The target was a MoaB/Mog domain-containing protein from Thermoproteota.

Target sequence: MARWGLVVTSDRVKADPSLDRITPALRRMLAENGHELAYAAVAGNDPVEILYRLAEALYKGAEVVLVTGGTGPSPRDVSADLAARLCDRVLPGVGEEFRRRSLEQGVANAVLSRAMACSFRDRLIVVSPGNPDAAKLMAELLLGVVDHALHQLRGHRHGER

Starting nanobody, numbered sequentially along its chain: EVQLLESGGGEVQPGGSLRLSCAASGFTIRENMVSWYRQAPGKQREWVSVILPDGITMYAESVKGRFTISRDNAKNTLYLQMSSLRAEDTAVYYCVRYAFIESPDPYGPKAYWGQGTLVTVKP

Co-folded model of the target and the binder:
Amino acid sequence: MARWGLVVTSDRVKADPSLDRITPALRRMLAENGHELAYAAVAGNDPVEILYRLAEALYKGAEVVLVTGGTGPSPRDVSADLAARLCDRVLPGVGEEFRRRSLEQGVANAVLSRAMACSFRDRLIVVSPGNPDAAKLMAELLLGVVDHALHQLRGHRHGER
Amino acid sequence: EVQLLESGGGEVQPGGSLRLSCAASGFTIRENMVSWYRQAPGKQREWVSVILPDGITMYAESVKGRFTISRDNAKNTLYLQMSSLRAEDTAVYYCVRYAFIESPDPYGPKAYWGQGTLVTVKP
Repeated sequence: MARWGLVVTSDRVKADPSLDRITPALRRMLAENGHELAYAAVAGNDPVEILYRLAEALYKGAEVVLVTGGTGPSPRDVSADLAARLCDRVLPGVGEEFRRRSLEQGVANAVLSRAMACSFRDRLIVVSPGNPDAAKLMAELLLGVVDHALHQLRGHRHGER
Repeated sequence: EVQLLESGGGEVQPGGSLRLSCAASGFTIRENMVSWYRQAPGKQREWVSVILPDGITMYAESVKGRFTISRDNAKNTLYLQMSSLRAEDTAVYYCVRYAFIESPDPYGPKAYWGQGTLVTVKP
């Protein structure tokens, strides 16, 4: 069972919370899989606001933080860059598999996505595109590996299986 | 009441150094995310540097290697040591505090701003 944080990056959702389709979908998906959405916030596209919400999630004890939005190639797409500044180790396979599954689903522009994951101490930081389908896909991918990844990051010894 | 009072700004020659201070009251710097922002004339406000409660520091690319953020928790004061100053560093510099409160508003940050201190780097 993991405690997740969610940071939705959207100027529109910040202005009108009723537009947030990601938070309720993620909360349901996590609960159905024995996980918990323990922190949820919306940040505008301001780099420091995004960093603030990401840091707040981590310092309040989120084991996995998903930041949604800001993965494209434009100058305003800063989420992956901000997350990378906190990373101990980038986990390239997560972003690669996300892009592979997206292409398989017919999303041709997935090759332009800077979606990624990394470790931060004994935690995970994950960044996905901001649309609900992309956020769900990334969360589904992570649910398959997150318990093992957190176990590894905590340095569990042989024989604790 | 939360207050942030910046000081240490002034005029300096290119390549020079300044140390900015931000005296904080109404909260404990150690327990907060505190940062420096700047705003040059006619430009949008930009972040400069941040220090997190556990001591992790981050810098904007434009100042990395030249500026150092630090804090003195006993004096409840935030610092920005600026060196190798350039004309493009001319701006009003602000100290900013983001609260990690028990019941955060998920749609609005709790940011508190100082009044700013002017740094002018001569051409």

All structures and binding effects described here were computed, and none was measured.

## Round 1: Tyr98

The first edit changed tyrosine 98 to tryptophan in the binder's CDR3 loop, where the tyrosine lay against the target's helical residues Val48 and Tyr52. The predicted effect on binding was a large improvement, and the variant became the current lead.

Trp98 kept both partners and also reached target Glu49, while binder Pro109 lost its packing against Glu49 and Tyr52. The broader indole ring probably covered this helical surface well enough to outweigh that loss.

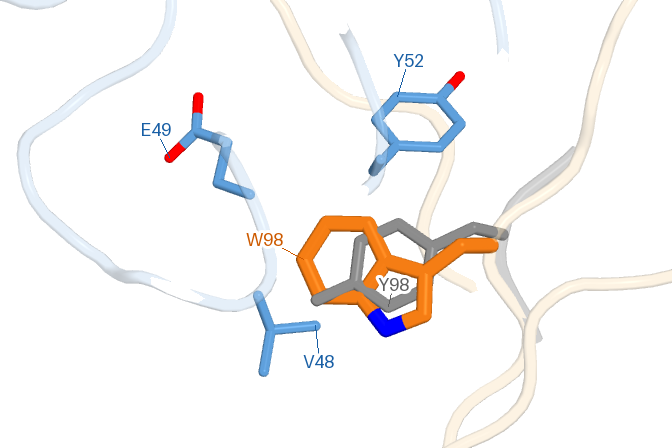
Tyrosine 98 to tryptophan, with the old side chain in gray, the new one in orange, and target Val48, Glu49 and Tyr52 in blue. Each close-up shows one of several predicted models, with close polar atoms joined by dashes; the text counts only contacts that most of the models share.

## Round 2: Asp105

This round changed aspartate 105 to proline, at a CDR3 position whose backbone formed a hydrogen bond with target Arg53. For the binder carrying this edit, predicted association was strongly disfavored relative to the current lead.

Pro105 made no stable contact with the target. Proline restricts the backbone and lacks an amide hydrogen, so it may have disturbed the loop shape that supported the bond. Asp105 was retained.

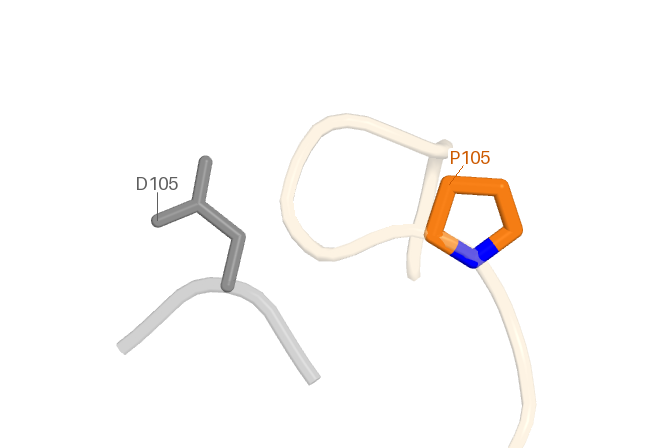
Aspartate 105 to proline, with the earlier binder superimposed on the new pose.

## Round 3: Ser35

In CDR1, the edit of serine 35 to tyrosine replaced a small residue that only grazed target Val48. Set against the current lead, the variant was predicted to bind far less well.

It could not be placed reliably on the target, so its contacts were uncertain. One plausible reading is that a bulky ring had no room so close to the target helix. The edit was dropped.

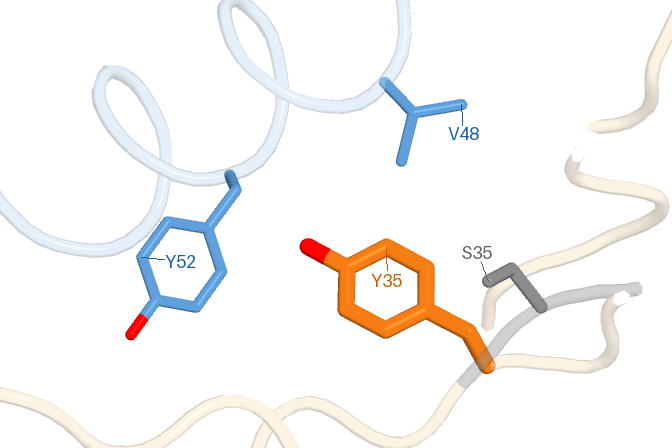
Serine 35 to tyrosine, shown with target Val48 and Tyr52.

## Round 4: Lys110

The next edit was lysine 110 to asparagine in CDR3, where the lysine made only marginal contact with target Tyr52. It left the binder's modelled hold tighter than that of the current lead and was carried forward alongside Trp98.

Asn110 both rested against Tyr52 and formed a hydrogen bond with it. A short, neutral amide probably suited this tyrosine better than a long, flexible, charged side chain did.

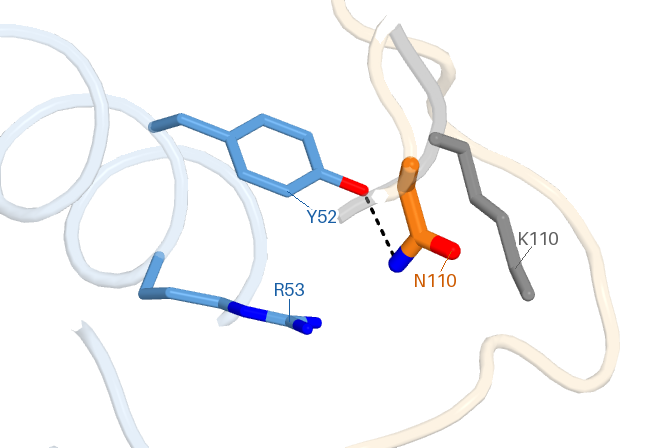
Lysine 110 to asparagine, shown with target Tyr52 and Arg53.

## Round 5: Glu102

This round changed glutamate 102 to methionine, at a CDR3 residue hydrogen-bonded through its backbone to target Lys60. With the edit present, computed binding appeared diminished, and the current lead stood.

Met102 lost the bond and merely brushed Lys60. Although the bond belonged to the backbone, the negative charge of glutamate may have helped keep this part of the loop near the positive lysine.

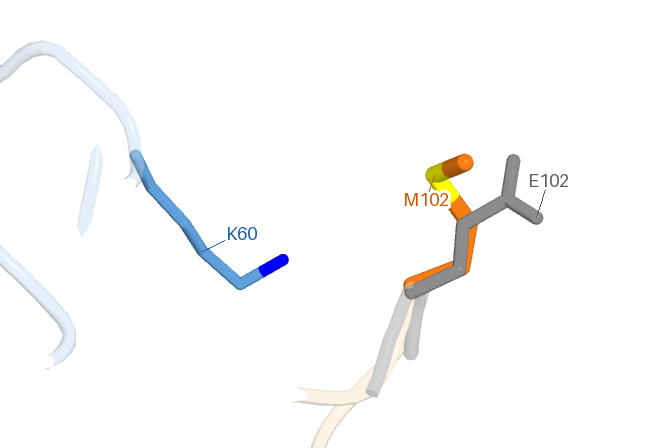
Glutamate 102 to methionine, shown with target Lys60.

## Round 6: Phe100

The edit of phenylalanine 100 to tyrosine added a hydroxyl to a CDR3 ring seated against Tyr52, Glu56 and Tyr59 on the target helix. According to the prediction, it made the binder much worse than the current lead at holding the target, and it was not kept.

Tyr100 only skimmed target Tyr52 and Ala55. Binder Pro106 gained a backbone hydrogen bond to target Arg53, but binder Pro53 came away from target Tyr59, and Glu102 lost its bond to Lys60. The site probably could not accommodate the polar hydroxyl without displacing the ring and its neighbors.

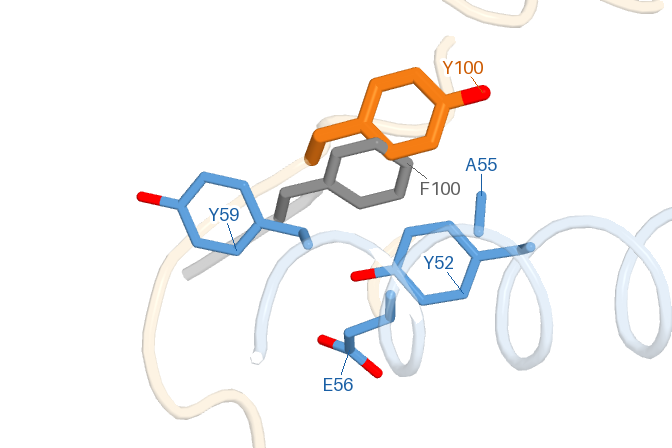
Phenylalanine 100 to tyrosine, shown with target Tyr52, Ala55, Glu56 and Tyr59.

## Round 7: Asp54

In CDR2, aspartate 54 to leucine replaced a residue that formed a salt bridge with Arg121, in a target loop. The predicted effect on binding was a probable wash, and the current lead was unchanged.

Leu54 made only glancing contact with target Phe120 and Arg121. The salt bridge therefore seemed to contribute little, as is common when water competes for charged groups.

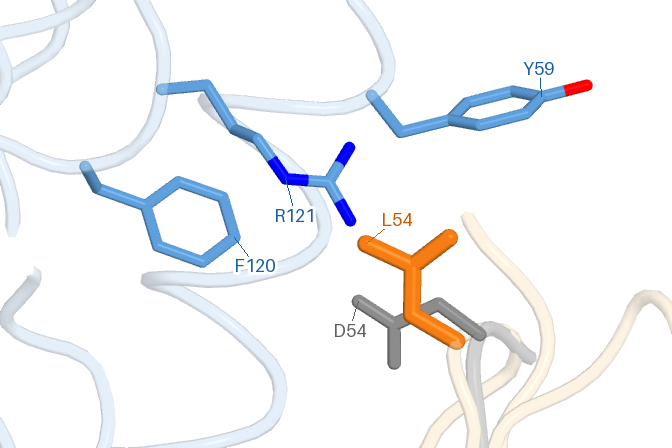
Aspartate 54 to leucine, shown with target Tyr59, Phe120 and Arg121.

## Round 8: Tyr107

This round changed tyrosine 107 to histidine in CDR3, where the tyrosine lay against target Pro17, in a helix, and Val42, in a strand. The variant's predicted association was disfavored relative to the current lead, so tyrosine stayed.

His107 had only faint contact with target Lys14, Val42 and Arg53. Binder Ile101 gained packing against target Tyr59, but binder Val50, Pro53 and Ile56 lost theirs against target Leu51, Tyr59 and Leu86, respectively. The smaller, more polar ring was probably a poorer match for the nonpolar patch.

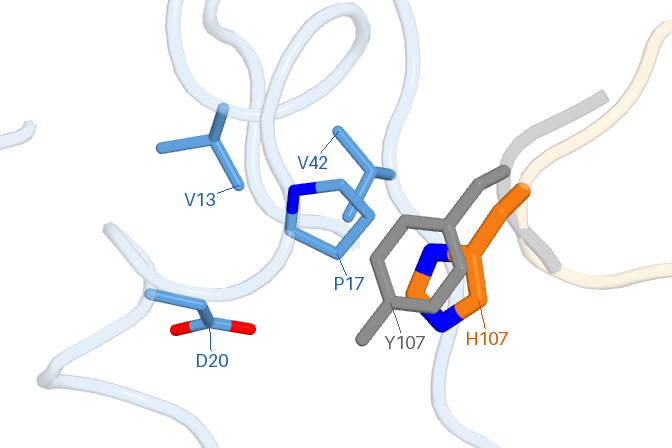
Tyrosine 107 to histidine, shown with target Val13, Pro17, Asp20 and Val42.

## Round 9: Phe100

The edit of phenylalanine 100 to serine put a small polar residue in place of the ring contacting target Tyr52, Glu56 and Tyr59. Compared with the current lead, the variant's computed binding was far inferior, and it was set aside.

No dependable binding arrangement emerged. Together with the tyrosine result, this suggested that the site needed a side chain both substantial and nonpolar at its tip.

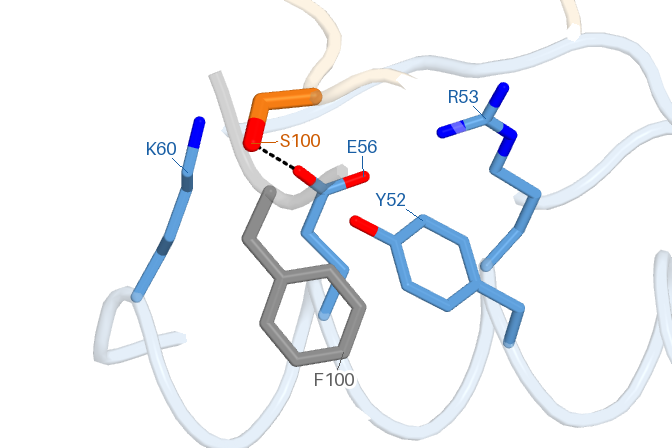
Phenylalanine 100 to serine, with the earlier binder superimposed on the new pose and target Tyr52, Arg53, Glu56 and Lys60 drawn.

## Round 10: Ala99

Next came alanine 99 to tyrosine, at a CDR3 position with a backbone hydrogen bond to target Tyr52. The edit left the predicted hold looser than that of the current lead and was discarded.

Tyr99 kept the same bond, and its ring found no new partner on the target. The contacts did not explain the decline.

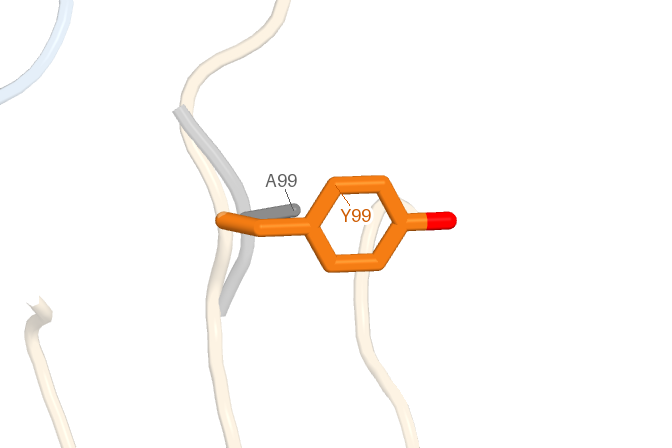
Alanine 99 to tyrosine, in close-up.

## Round 11: Tyr107

The edit of tyrosine 107 to tryptophan enlarged the ring resting against target Pro17 and Val42. In its presence, modelled binding appeared greatly diminished, and the current lead stood.

Trp107 kept both partners, but binder Pro104 lost its packing against target Glu56, and binder Gly108 lost its backbone hydrogen bond to target Arg53. In this version of the loop, fitting the larger ring may have pulled neighboring residues off the helix.

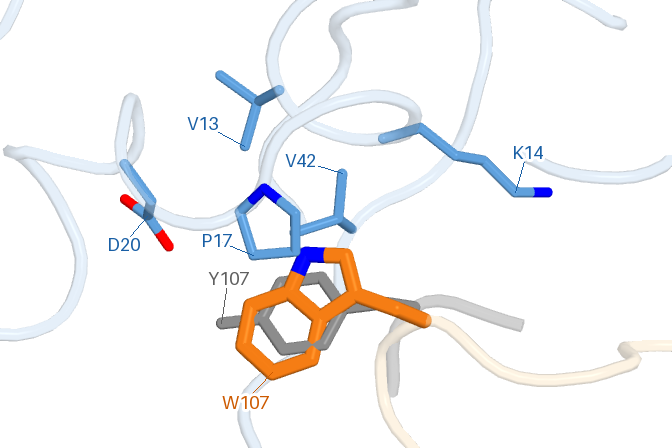
Tyrosine 107 to tryptophan, shown with target Val13, Lys14, Pro17, Asp20 and Val42.

## Round 12: Val50

In CDR2, valine 50 to isoleucine lengthened a side chain that sat against target Val48 and Leu51. The prediction was that this made the binder far worse than the current lead at holding the target, so valine remained.

Ile50 touched the same residues, leaving the result unexplained by contacts alone. The position may have been too tightly enclosed for even one more carbon.

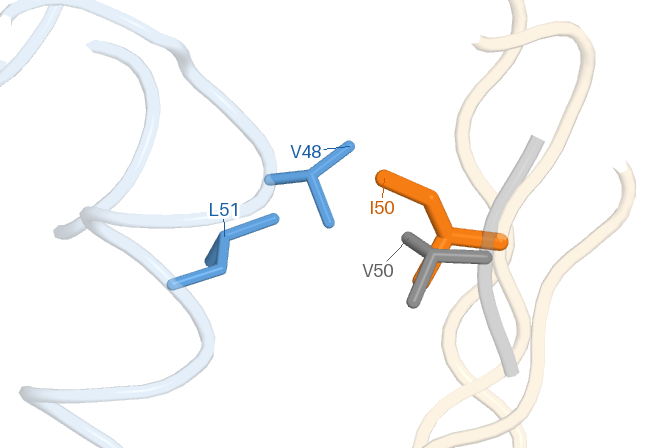
Valine 50 to isoleucine, shown with target Val48 and Leu51.

## Round 13: Tyr107

This round changed tyrosine 107 to valine, exchanging the ring on target Pro17 and Val42 for a short, branched side chain. The predicted effect was a severe impairment relative to the current lead, and the edit was rejected.

The variant's position on the target could not be modelled with confidence. Nonpolar character alone was apparently insufficient here, perhaps because valine lacked the reach and flat face of tyrosine.

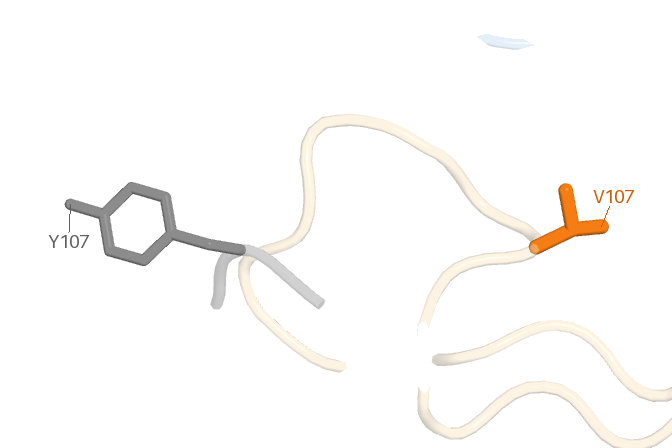
Tyrosine 107 to valine, with the earlier binder superimposed on the new pose.

## Round 14: Gly108

The edit of glycine 108 to lysine added a side chain where the CDR3 backbone formed a hydrogen bond with target Arg53. Predicted association was favored over the current lead, and Lys108 was carried forward with Trp98 and Asn110.

Lys108 itself lost the bond and only grazed Arg53. Binder Pro109 regained its packing against target Tyr52, and Asn110 now bonded to that tyrosine through its backbone instead. Meanwhile, binder Ile56 lost its packing against target Leu86, and binder Ile101 its backbone bond to Lys60. The gain may have come from the loop resettling around Tyr52, although these mixed changes gave no clear explanation.

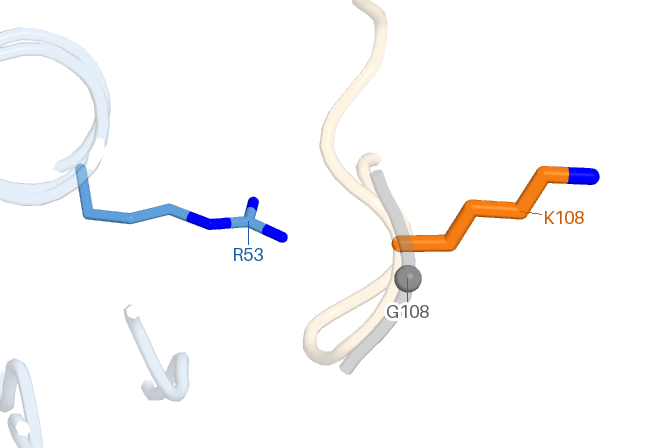
Glycine 108 to lysine, shown with target Arg53.

## Round 15: Tyr107

Tyrosine 107 to tryptophan was tried again, now beside Lys108, with the tyrosine still lying against target Pro17 and Val42. Set against the current lead, the variant's predicted binding was about the same, and Tyr107 was retained.

Trp107 kept those partners and added target Val13, without the losses seen in round 11. The cost of the larger ring thus appeared to depend on the neighboring residue.

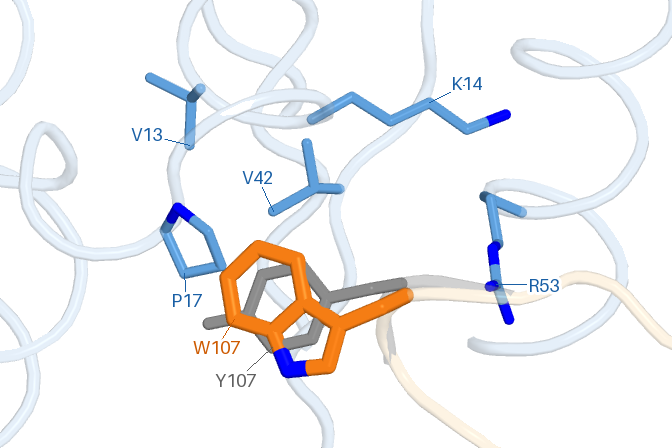
Tyrosine 107 to tryptophan, shown with target Val13, Lys14, Pro17, Val42 and Arg53.

## Round 16: Thr57

In CDR2, threonine 57 to glutamine altered a residue whose backbone formed a hydrogen bond with Arg85, in a target helix. The edit left the modelled hold about where it was in the current lead and was not adopted.

Gln57 preserved the bond. Because the interaction ran through the main chain, the choice between these polar side chains probably mattered little.

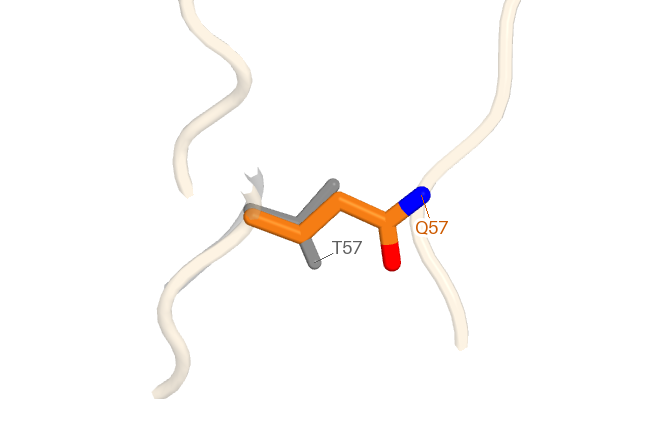
Threonine 57 to glutamine, in close-up.

## The final design and the target's preferences

The best design was the round 14 variant, which combined tyrosine 98 to tryptophan, lysine 110 to asparagine and glycine 108 to lysine. It was predicted to bind far better than the starting nanobody, and its interface was modelled with confidence.

Final sequence: EVQLLESGGGEVQPGGSLRLSCAASGFTIRENMVSWYRQAPGKQREWVSVILPDGITMYAESVKGRFTISRDNAKNTLYLQMSSLRAEDTAVYYCVRWAFIESPDPYKPNAYWGQGTLVTVKP

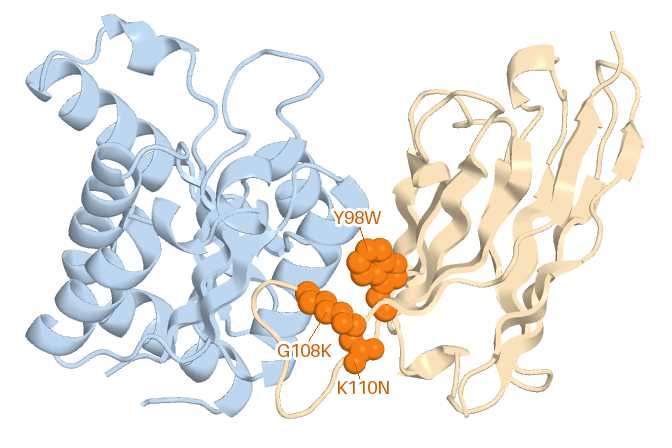
The final complex, with the target in pale blue, the binder in pale orange, and side chains differing from the start as orange spheres.

The predictions favored a binder that closely covered the target's helical face from Pro47 to Lys60. Binder Met33, Tyr37, Trp47, Val50, Leu52 and Met58 supplied a largely nonpolar surface around target Val48 and Leu51. Around target Tyr52, the preferred residues were a broad tryptophan at binder position 98, a nonpolar phenylalanine at 100 and a short amide at 110. Lysine was favored over glycine at 108, probably for an indirect effect on the loop.

The favored CDR3 also presented its backbone for hydrogen bonds, from Ala99, Glu102, Asp105 and Pro106 to target Tyr52, Lys60, Arg53 and Val42, respectively. Position 107 called for a large aromatic ring against target Pro17 and Val42, with tryptophan matching tyrosine only once Lys108 was present. Positions 54 and 57 tolerated the replacements tried.

The predictions argued against added bulk at binder positions 35, 50 and 99, a hydroxyl-bearing residue at 100, methionine in place of the acid at 102, proline at 105, and smaller side chains at 107.